A tyrosine on one helix of the target, a bacterial methylated-DNA--[protein]-cysteine S-methyltransferase, sits amid a cluster of side chains from an 88-residue minibinder. Every structure and binding outcome here is a computational prediction, and none comes from an experiment.

Target: MTAFSERVYNCVRRVPRGRIINYGSVAALVGEPRAARGVGYALSHLPPGTDVPWWRVVNRRGAISTSRFNGLAQRQRAILESEGVEFDAEGEASWERFGWDPHA

Starting binder: MSEEFFRRAEELFAEFASLVEPPYFPEGASEDFARALEALRRGEPGARQGVRDFINNLIEIWEDFGDDPNTAALRQLYKIRRFLEENL

Modelled complex:
Amino acid sequence: MTAFSERVYNCVRRVPRGRIINYGSVAALVGEPRAARGVGYALSHLPPGTDVPWWRVVNRRGAISTSRFNGLAQRQRAILESEGVEFDAEGEASWERFGWDPHA
Amino acid sequence: MSEEFFRRAEELFAEFASLVEPPYFPEGASEDFARALEALRRGEPGARQGVRDFINNLIEIWEDFGDDPNTAALRQLYKIRRFLEENL
């Protein structure tokens, strides 16, 4: 586990239940605004039993990534919906309603 | 697996890494790939699929963030996947 990955995990732990953040915003918050792919990589390597709420990280559109997490994508959506997040017909959650602002 | 397989796999991944400038390259990924290859060298259960999964995960990350595709890096990942398909 790298120092960057630890900063990512600590940042994501701050995201409250029912709120979402995108990969680029996590990257910016940890001081590496150009490292969104690195955030995705760090989250994909979380150990089993993690307390990191990785499901609260979505892409810039408020949508679940179409990456190889397809089986996890169904689970991620179910978890977010259980937390009260709603997705429209395009699979996008409203940033206005569900976006997390760490400075609010 | 032969020593030539391992040398070639490491070479191909190093070429991928060279196409992605810091800080865009995922920190720790080279070390993680080396560990996956070492598990394969030791004959650990599931190691073949572990190496495949590692490369496929990177491809998906590169494809998913298409607003900066860095097509050279993505093509190199496809080259690595093809190498694994032919030699694993």
């Amino acid at each position: 586990m790298t120092a960057f990955s630890e900063r990512v995990y600590n940042c994501v732990r701050r995201v409250p239940r029912g709120r979402i953040i995108n990969y680029g915003s996590v990257a910016a918050l940890v001081g590496e605004p150009r490292a969104a792919r690195g955030v995705g990589y760090a989250l994909s390597h979380l150990p089993p039993g993690t307390d990191v709420p990785w499901w609260r990280v979505v892409n810039r559109r408020g949508a679940i990534s179409t990456s190889r997490f397809n089986g996890l994508a169904q689970r991620q959506r179910a978890i977010l919906e259980s937390e009260g997040v709603e997705f429209d017909a395009e699979g996008e959650a409203s940033w206005e309603r569900f976006g997390w602002d760490p400075h609010a | 697996m032969s020593e030539e397989f391992f040398r070639r796999a490491e070479e191909l991944f190093a070429e991928f890494a060279s196409l992605v400038e810091p800080p865009y390259f995922p920190e720790g990924a080279s070390e993680d790939f080396a560990r996956a290859l070492e598990a394969l060298r030791r004959g650990e259960p599931g190691a073949r699929q572990g190496v495949r999964d590692f490369i496929n995960n990177l491809i998906e990350i590169w494809e998913d963030f298409g607003d900066d595709p860095n097509t050279a890096a993505l093509r190199q990942l496809y080259k690595i996947r093809r190498f694994l398909e032919e030699n694993l």

That tyrosine is Y41, and binder helices 2 and 3 both meet it. Nearby, target R37 touches binder I61, W62 and F65, while target R34 lies against the binder loop carrying P23 and Y24. Each design adds one binder mutation to the template, the best sequence so far, and only mutations that improve the prediction are carried forward.

## Design 1: W62E

What does W62E do to binding?

Result: It impairs predicted binding. On binder helix 3, W62 rests against target R37. Glutamate could in principle pair with arginine, but the variant cannot be placed reliably on the target, so loss of the ring's packing is only a possible cause.

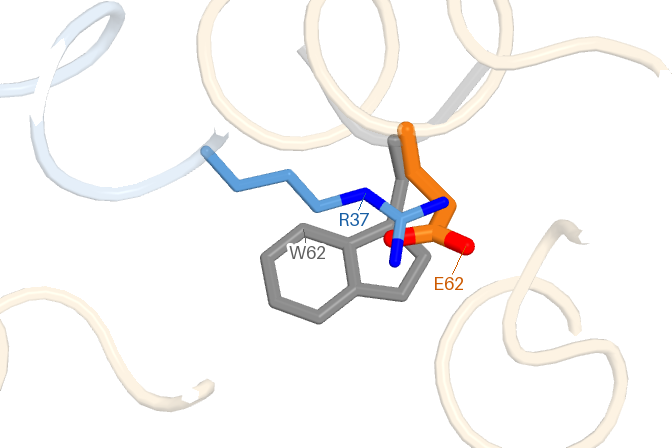
W62E laid onto the template's pose beside target R37, with the old side chain gray, the new one orange and the target residue blue. Here and below, any dashes link polar atoms that lie close in one sampled model; the description keeps to bonds found in a majority of the models.

## Design 2: W62F

How does W62F affect binding strength?

Result: Computed strength is essentially unaffected. Phenylalanine still lies against target R37, although binder D68 loses its backbone hydrogen bond to that residue. A smaller aromatic ring seems sufficient here.

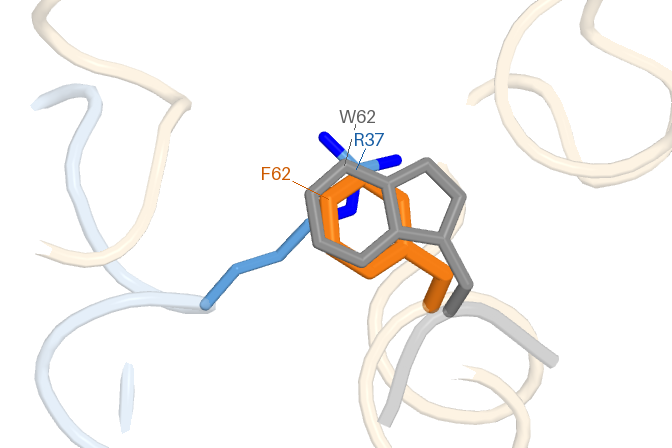
W62F beside target R37.

## Design 3: Y24E

Would Y24E strengthen the binder's grip?

Result: Yes, predicted binding is far stronger, and this design becomes the template. The binder's loop tyrosine leans on target R34, whereas the glutamate forms a salt bridge with target R37. A negative charge probably suits this pair of arginines better than a neutral ring does.

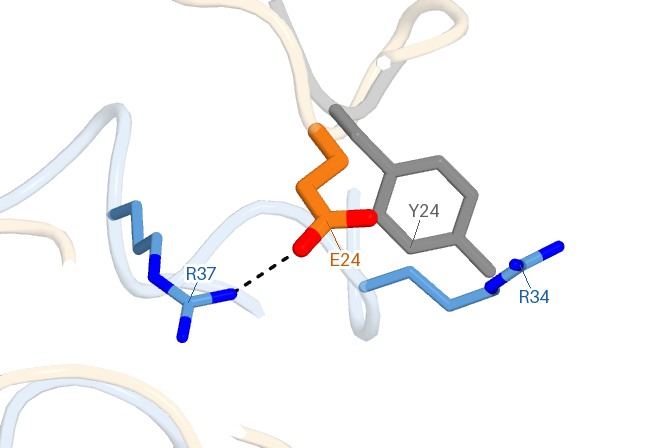
Y24E with target R34 and R37.

## Design 4: I61N

Suppose I61N is present. Does the binder become poorer?

Result: Yes, it is predicted to be far poorer. From binder helix 3, I61 covers target R37, G40 and Y41. Asparagine only grazes them, and binder N57 loses its hydrogen bond to target S44. Glycine leaves the target helix's surface exposed, and a branched hydrocarbon likely fills that space better than a polar amide.

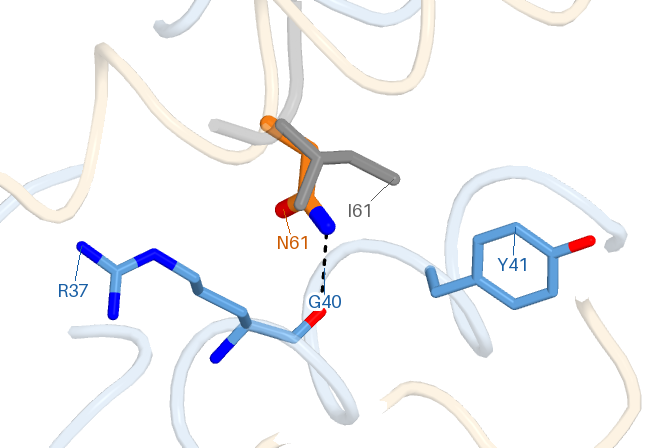
I61N with target R37, G40 and Y41.

## Design 5: D32R

Is the D32R version a better binder than the template?

Result: No, it is modelled as a poorer one. On binder helix 2, D32 hydrogen-bonds to target Y41. Arginine also makes such a bond and reaches target H45, but contacts shift elsewhere, and binder E27 loses its hydrogen bond to the backbone of target F4. The long, positive side chain may bond to the tyrosine only at a cost to the surrounding fit.

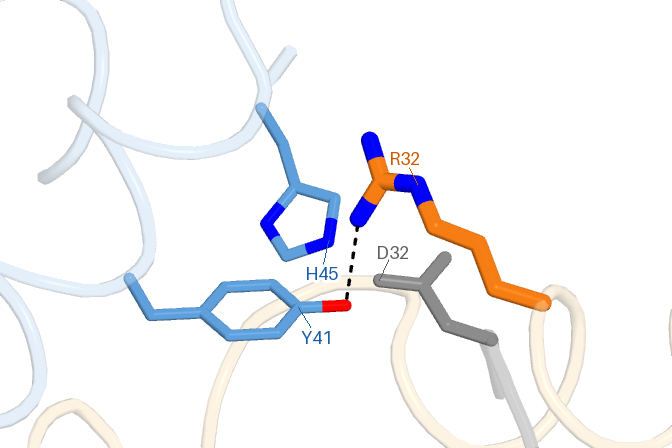
D32R with target Y41 and H45.

## Design 6: D32Y

Explain what D32Y does to binding.

Result: It greatly impairs predicted binding. The aspartate that bonds to target Y41 is gone, and the variant has no dependable bound arrangement. Tyrosine can form hydrogen bonds too, but its ring may be too bulky here.

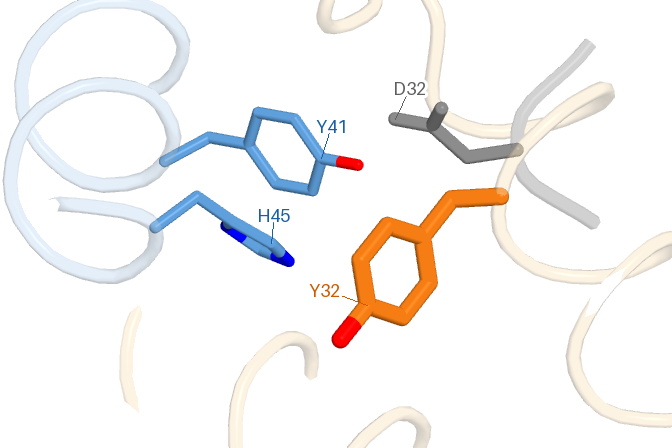
D32Y near target Y41 and H45.

## Design 7: D32F

Identify the impact of D32F on binding strength.

Result: Computed strength falls sharply. Phenylalanine has no polar group to replace the aspartate's hydrogen bond to target Y41. The binder's placement is again uncertain, so no specific clash can be blamed.

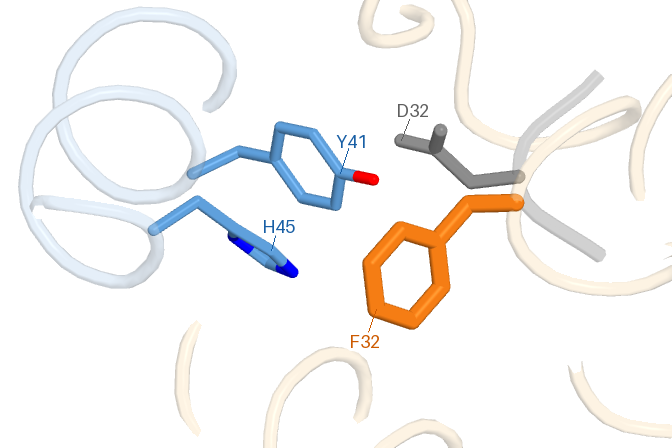
D32F near target Y41 and H45.

## Design 8: F65I

Would F65I tighten the hold on the target?

Result: Yes, the predicted hold is much tighter, and F65I joins Y24E in the template. In the loop after binder helix 3, F65 touches target Y23 and R37. Isoleucine keeps both contacts, adds target A36 and makes a backbone hydrogen bond to R37. Elsewhere, binder N56 meets target F69. The more compact side chain may let the loop settle closer.

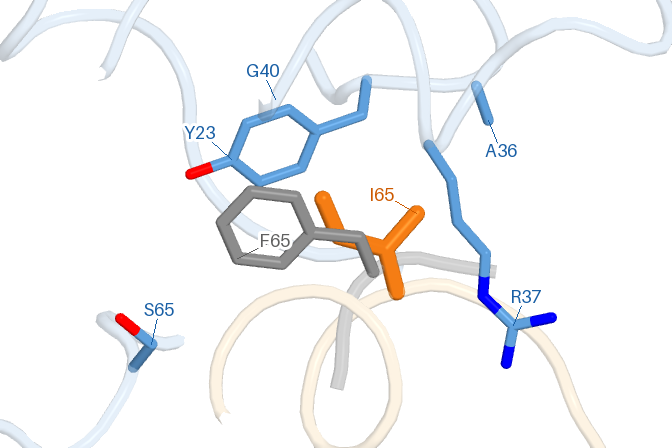
F65I among target Y23, A36, R37, G40 and S65.

## Design 9: W62Q

With W62Q in place, would the binder be poorer?

Result: Yes, it is expected to be much poorer. Binder W62 now both presses against target R37 and makes a backbone hydrogen bond to it. Glutamine offers a hydrogen bond without the packing, and binder I65 loses its own backbone bond to R37. A polar contact apparently cannot replace a broad ring.

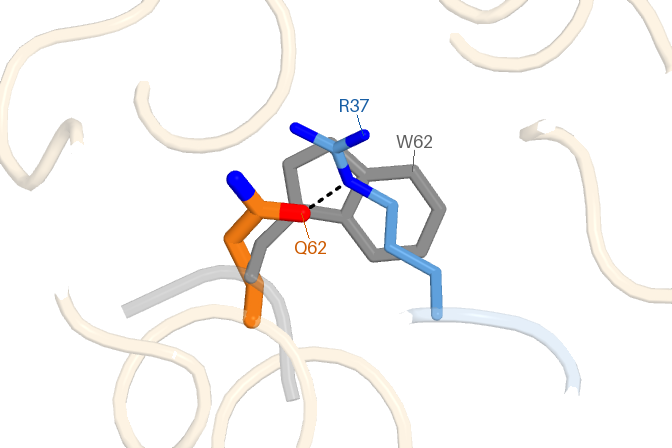
W62Q beside target R37.

## Design 10: E60D

Does the E60D version bind better than the template?

Result: No, the two are predicted to be on par. On binder helix 3, E60 touches target S67, while the shorter aspartate instead forms a salt bridge with target R68. The exchange of contacts may simply balance out.

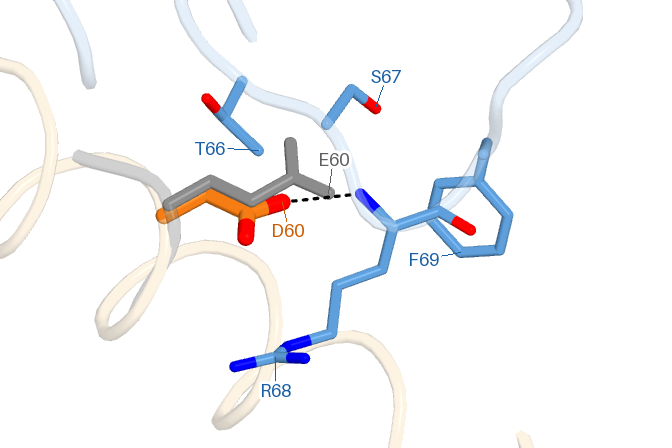
E60D with target T66, S67, R68 and F69.

## Design 11: D32L

What happens to binding with D32L?

Result: Modelled binding is severely impaired. Leucine cannot make the aspartate's hydrogen bond and only brushes target Y41 and H45. Binder F54 also loses contact with Y41. Together with the arginine and aromatic variants, this suggests that the position needs both a short side chain and a hydrogen-bonding group.

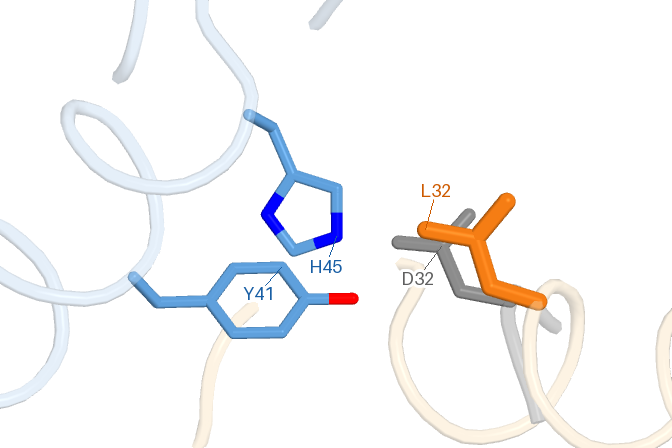
D32L with target Y41 and H45.

## Design 12: N56M

What impact does N56M have on binding strength?

Result: Predicted strength hardly changes. On binder helix 3, N56 rests against target F69. Methionine gives that up and just skims target R68, while binder P26 gains contact with target G38. The contact between N56 and the target's ring appears dispensable.

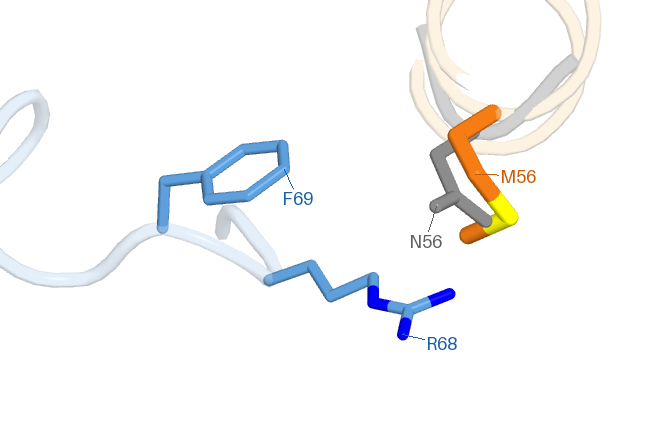
N56M with target R68 and F69.

## Design 13: W62F

Would W62F strengthen the grip now that the template carries Y24E+F65I?

Result: No, computed binding stays roughly where it is, and W62 remains. Phenylalanine preserves both the packing and the backbone hydrogen bond with target R37, although a few contacts change elsewhere. As in design 2, either aromatic ring seems to serve.

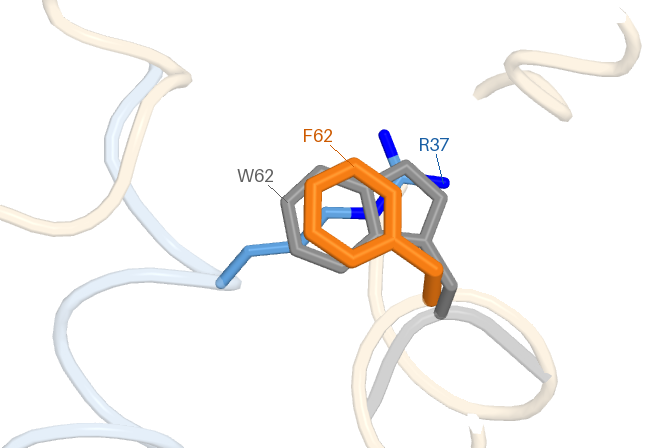
W62F next to target R37.

## Design 14: W62D

Suppose the binder carries W62D. Is it a poorer binder?

Result: Yes, by a large predicted margin. Aspartate forms a salt bridge with target R37, but the tryptophan's packing disappears, as do the backbone hydrogen bonds from binder positions 62 and 65 to that arginine. Glutamate, glutamine and aspartate all fall short where phenylalanine holds level, which suggests that a flat, nonpolar face matters more here than complementary charge.

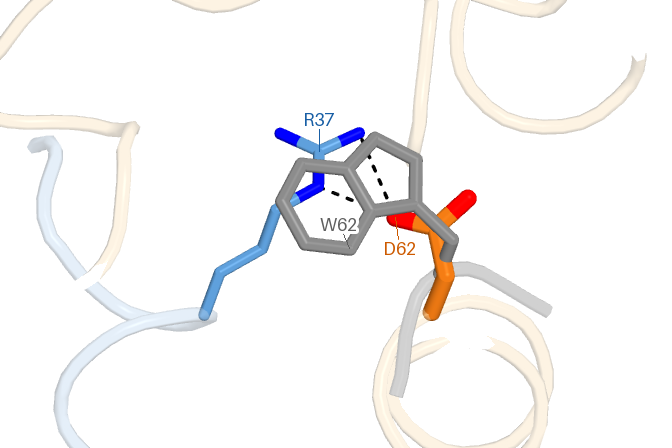
W62D beside target R37.

## Design 15: P23E

Is the P23E version a better binder than the template?

Result: Yes, it is predicted to be better, and P23E is carried forward. The binder's loop proline touches target R34, and glutamate keeps that contact while adding a salt bridge. Binder E24 gives up its bridge to target R37 and also settles against R34, and binder E27 regains its hydrogen bond to the backbone of target F4. The gain may reflect both the new charge pair and the loop's adjustment.

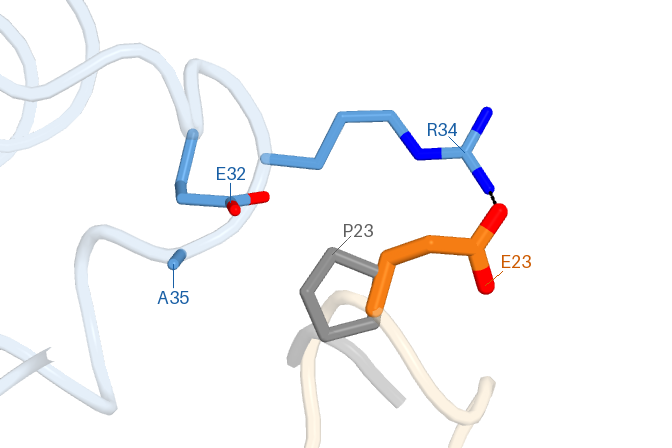
P23E with target E32, R34 and A35.

## Design 16: I65L

Explain how I65L affects binding.

Result: It weakens predicted binding. Leucine retains the contact with target Y23 and the backbone hydrogen bond to target R37, but lacks isoleucine's packing against target A36 and R37. Since the two side chains are isomers, the position of the branch probably decides the fit.

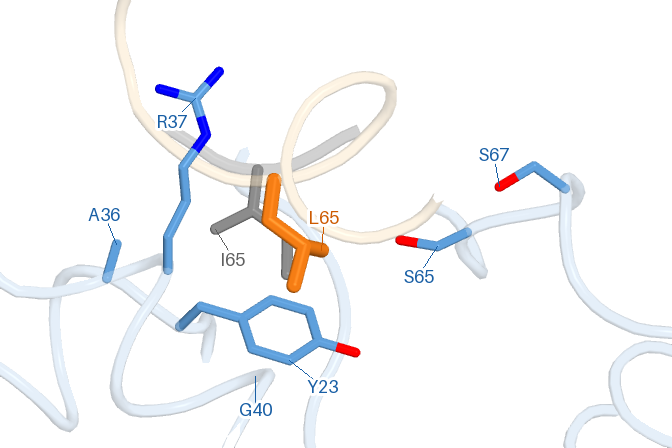
I65L among target Y23, A36, R37, G40, S65 and S67.

## Design 17: D53N

Identify the effect of D53N on binding strength.

Result: Computed strength is about the same, so the template stands. On binder helix 3, D53 lies against target F69, whereas asparagine makes no consistent contact. As with N56M, touching this ring seems to contribute little.

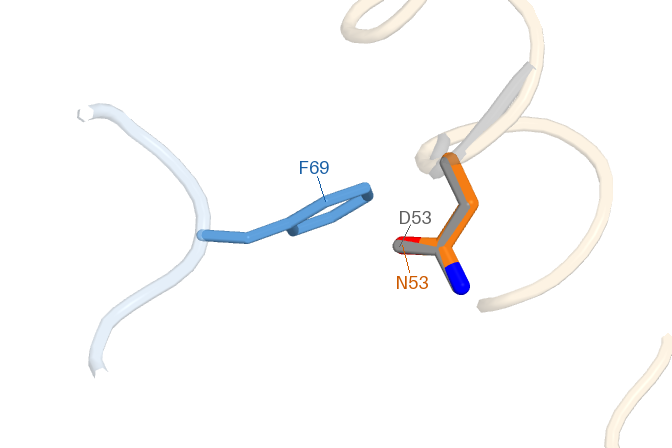
D53N near target F69.

## What the target wants from a binder

The best sequence overall is design 15, P23E+Y24E+F65I. It is predicted to bind far better than the starting binder, and its interface is modelled with confidence.

Best binder: MSEEFFRRAEELFAEFASLVEPEEFPEGASEDFARALEALRRGEPGARQGVRDFINNLIEIWEDIGDDPNTAALRQLYKIRRFLEENL

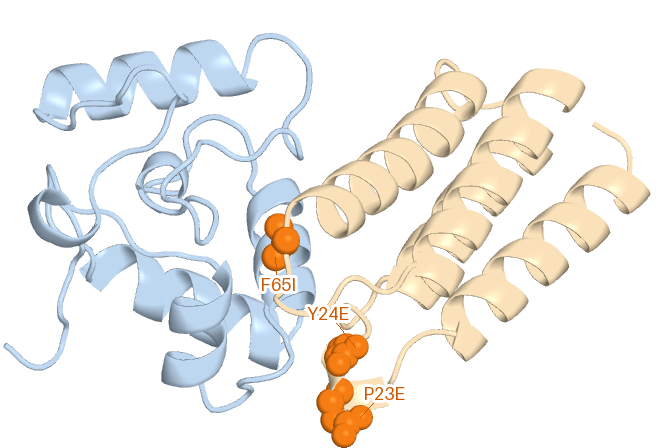
The whole final complex, with the target pale blue, the binder pale orange and the side chains that differ from the start as orange spheres.

The predictions favor a nonpolar core against the target helix that carries A36 to Y41. On the binder, that means isoleucine at 61 over target R37, G40 and Y41, tryptophan or phenylalanine at 62 against target R37, and isoleucine at 65 against target Y23, A36 and R37. Around this core they favor acidic residues: a short aspartate at binder position 32 to bond with target Y41, and glutamates at binder positions 23 and 24 beside target R34. Binder positions 53, 56 and 60, which face the target loop from S67 to F69, each tolerate the one substitution tried.

The predictions argue against asparagine at binder position 61, acids or an amide at 62, phenylalanine or leucine at 65, and long, aromatic or nonpolar side chains at 32. An added salt bridge is not enough by itself: negative charge near the target's arginines is favored in the binder loop at 23 and 24, but disfavored where it replaces the ring covering target R37.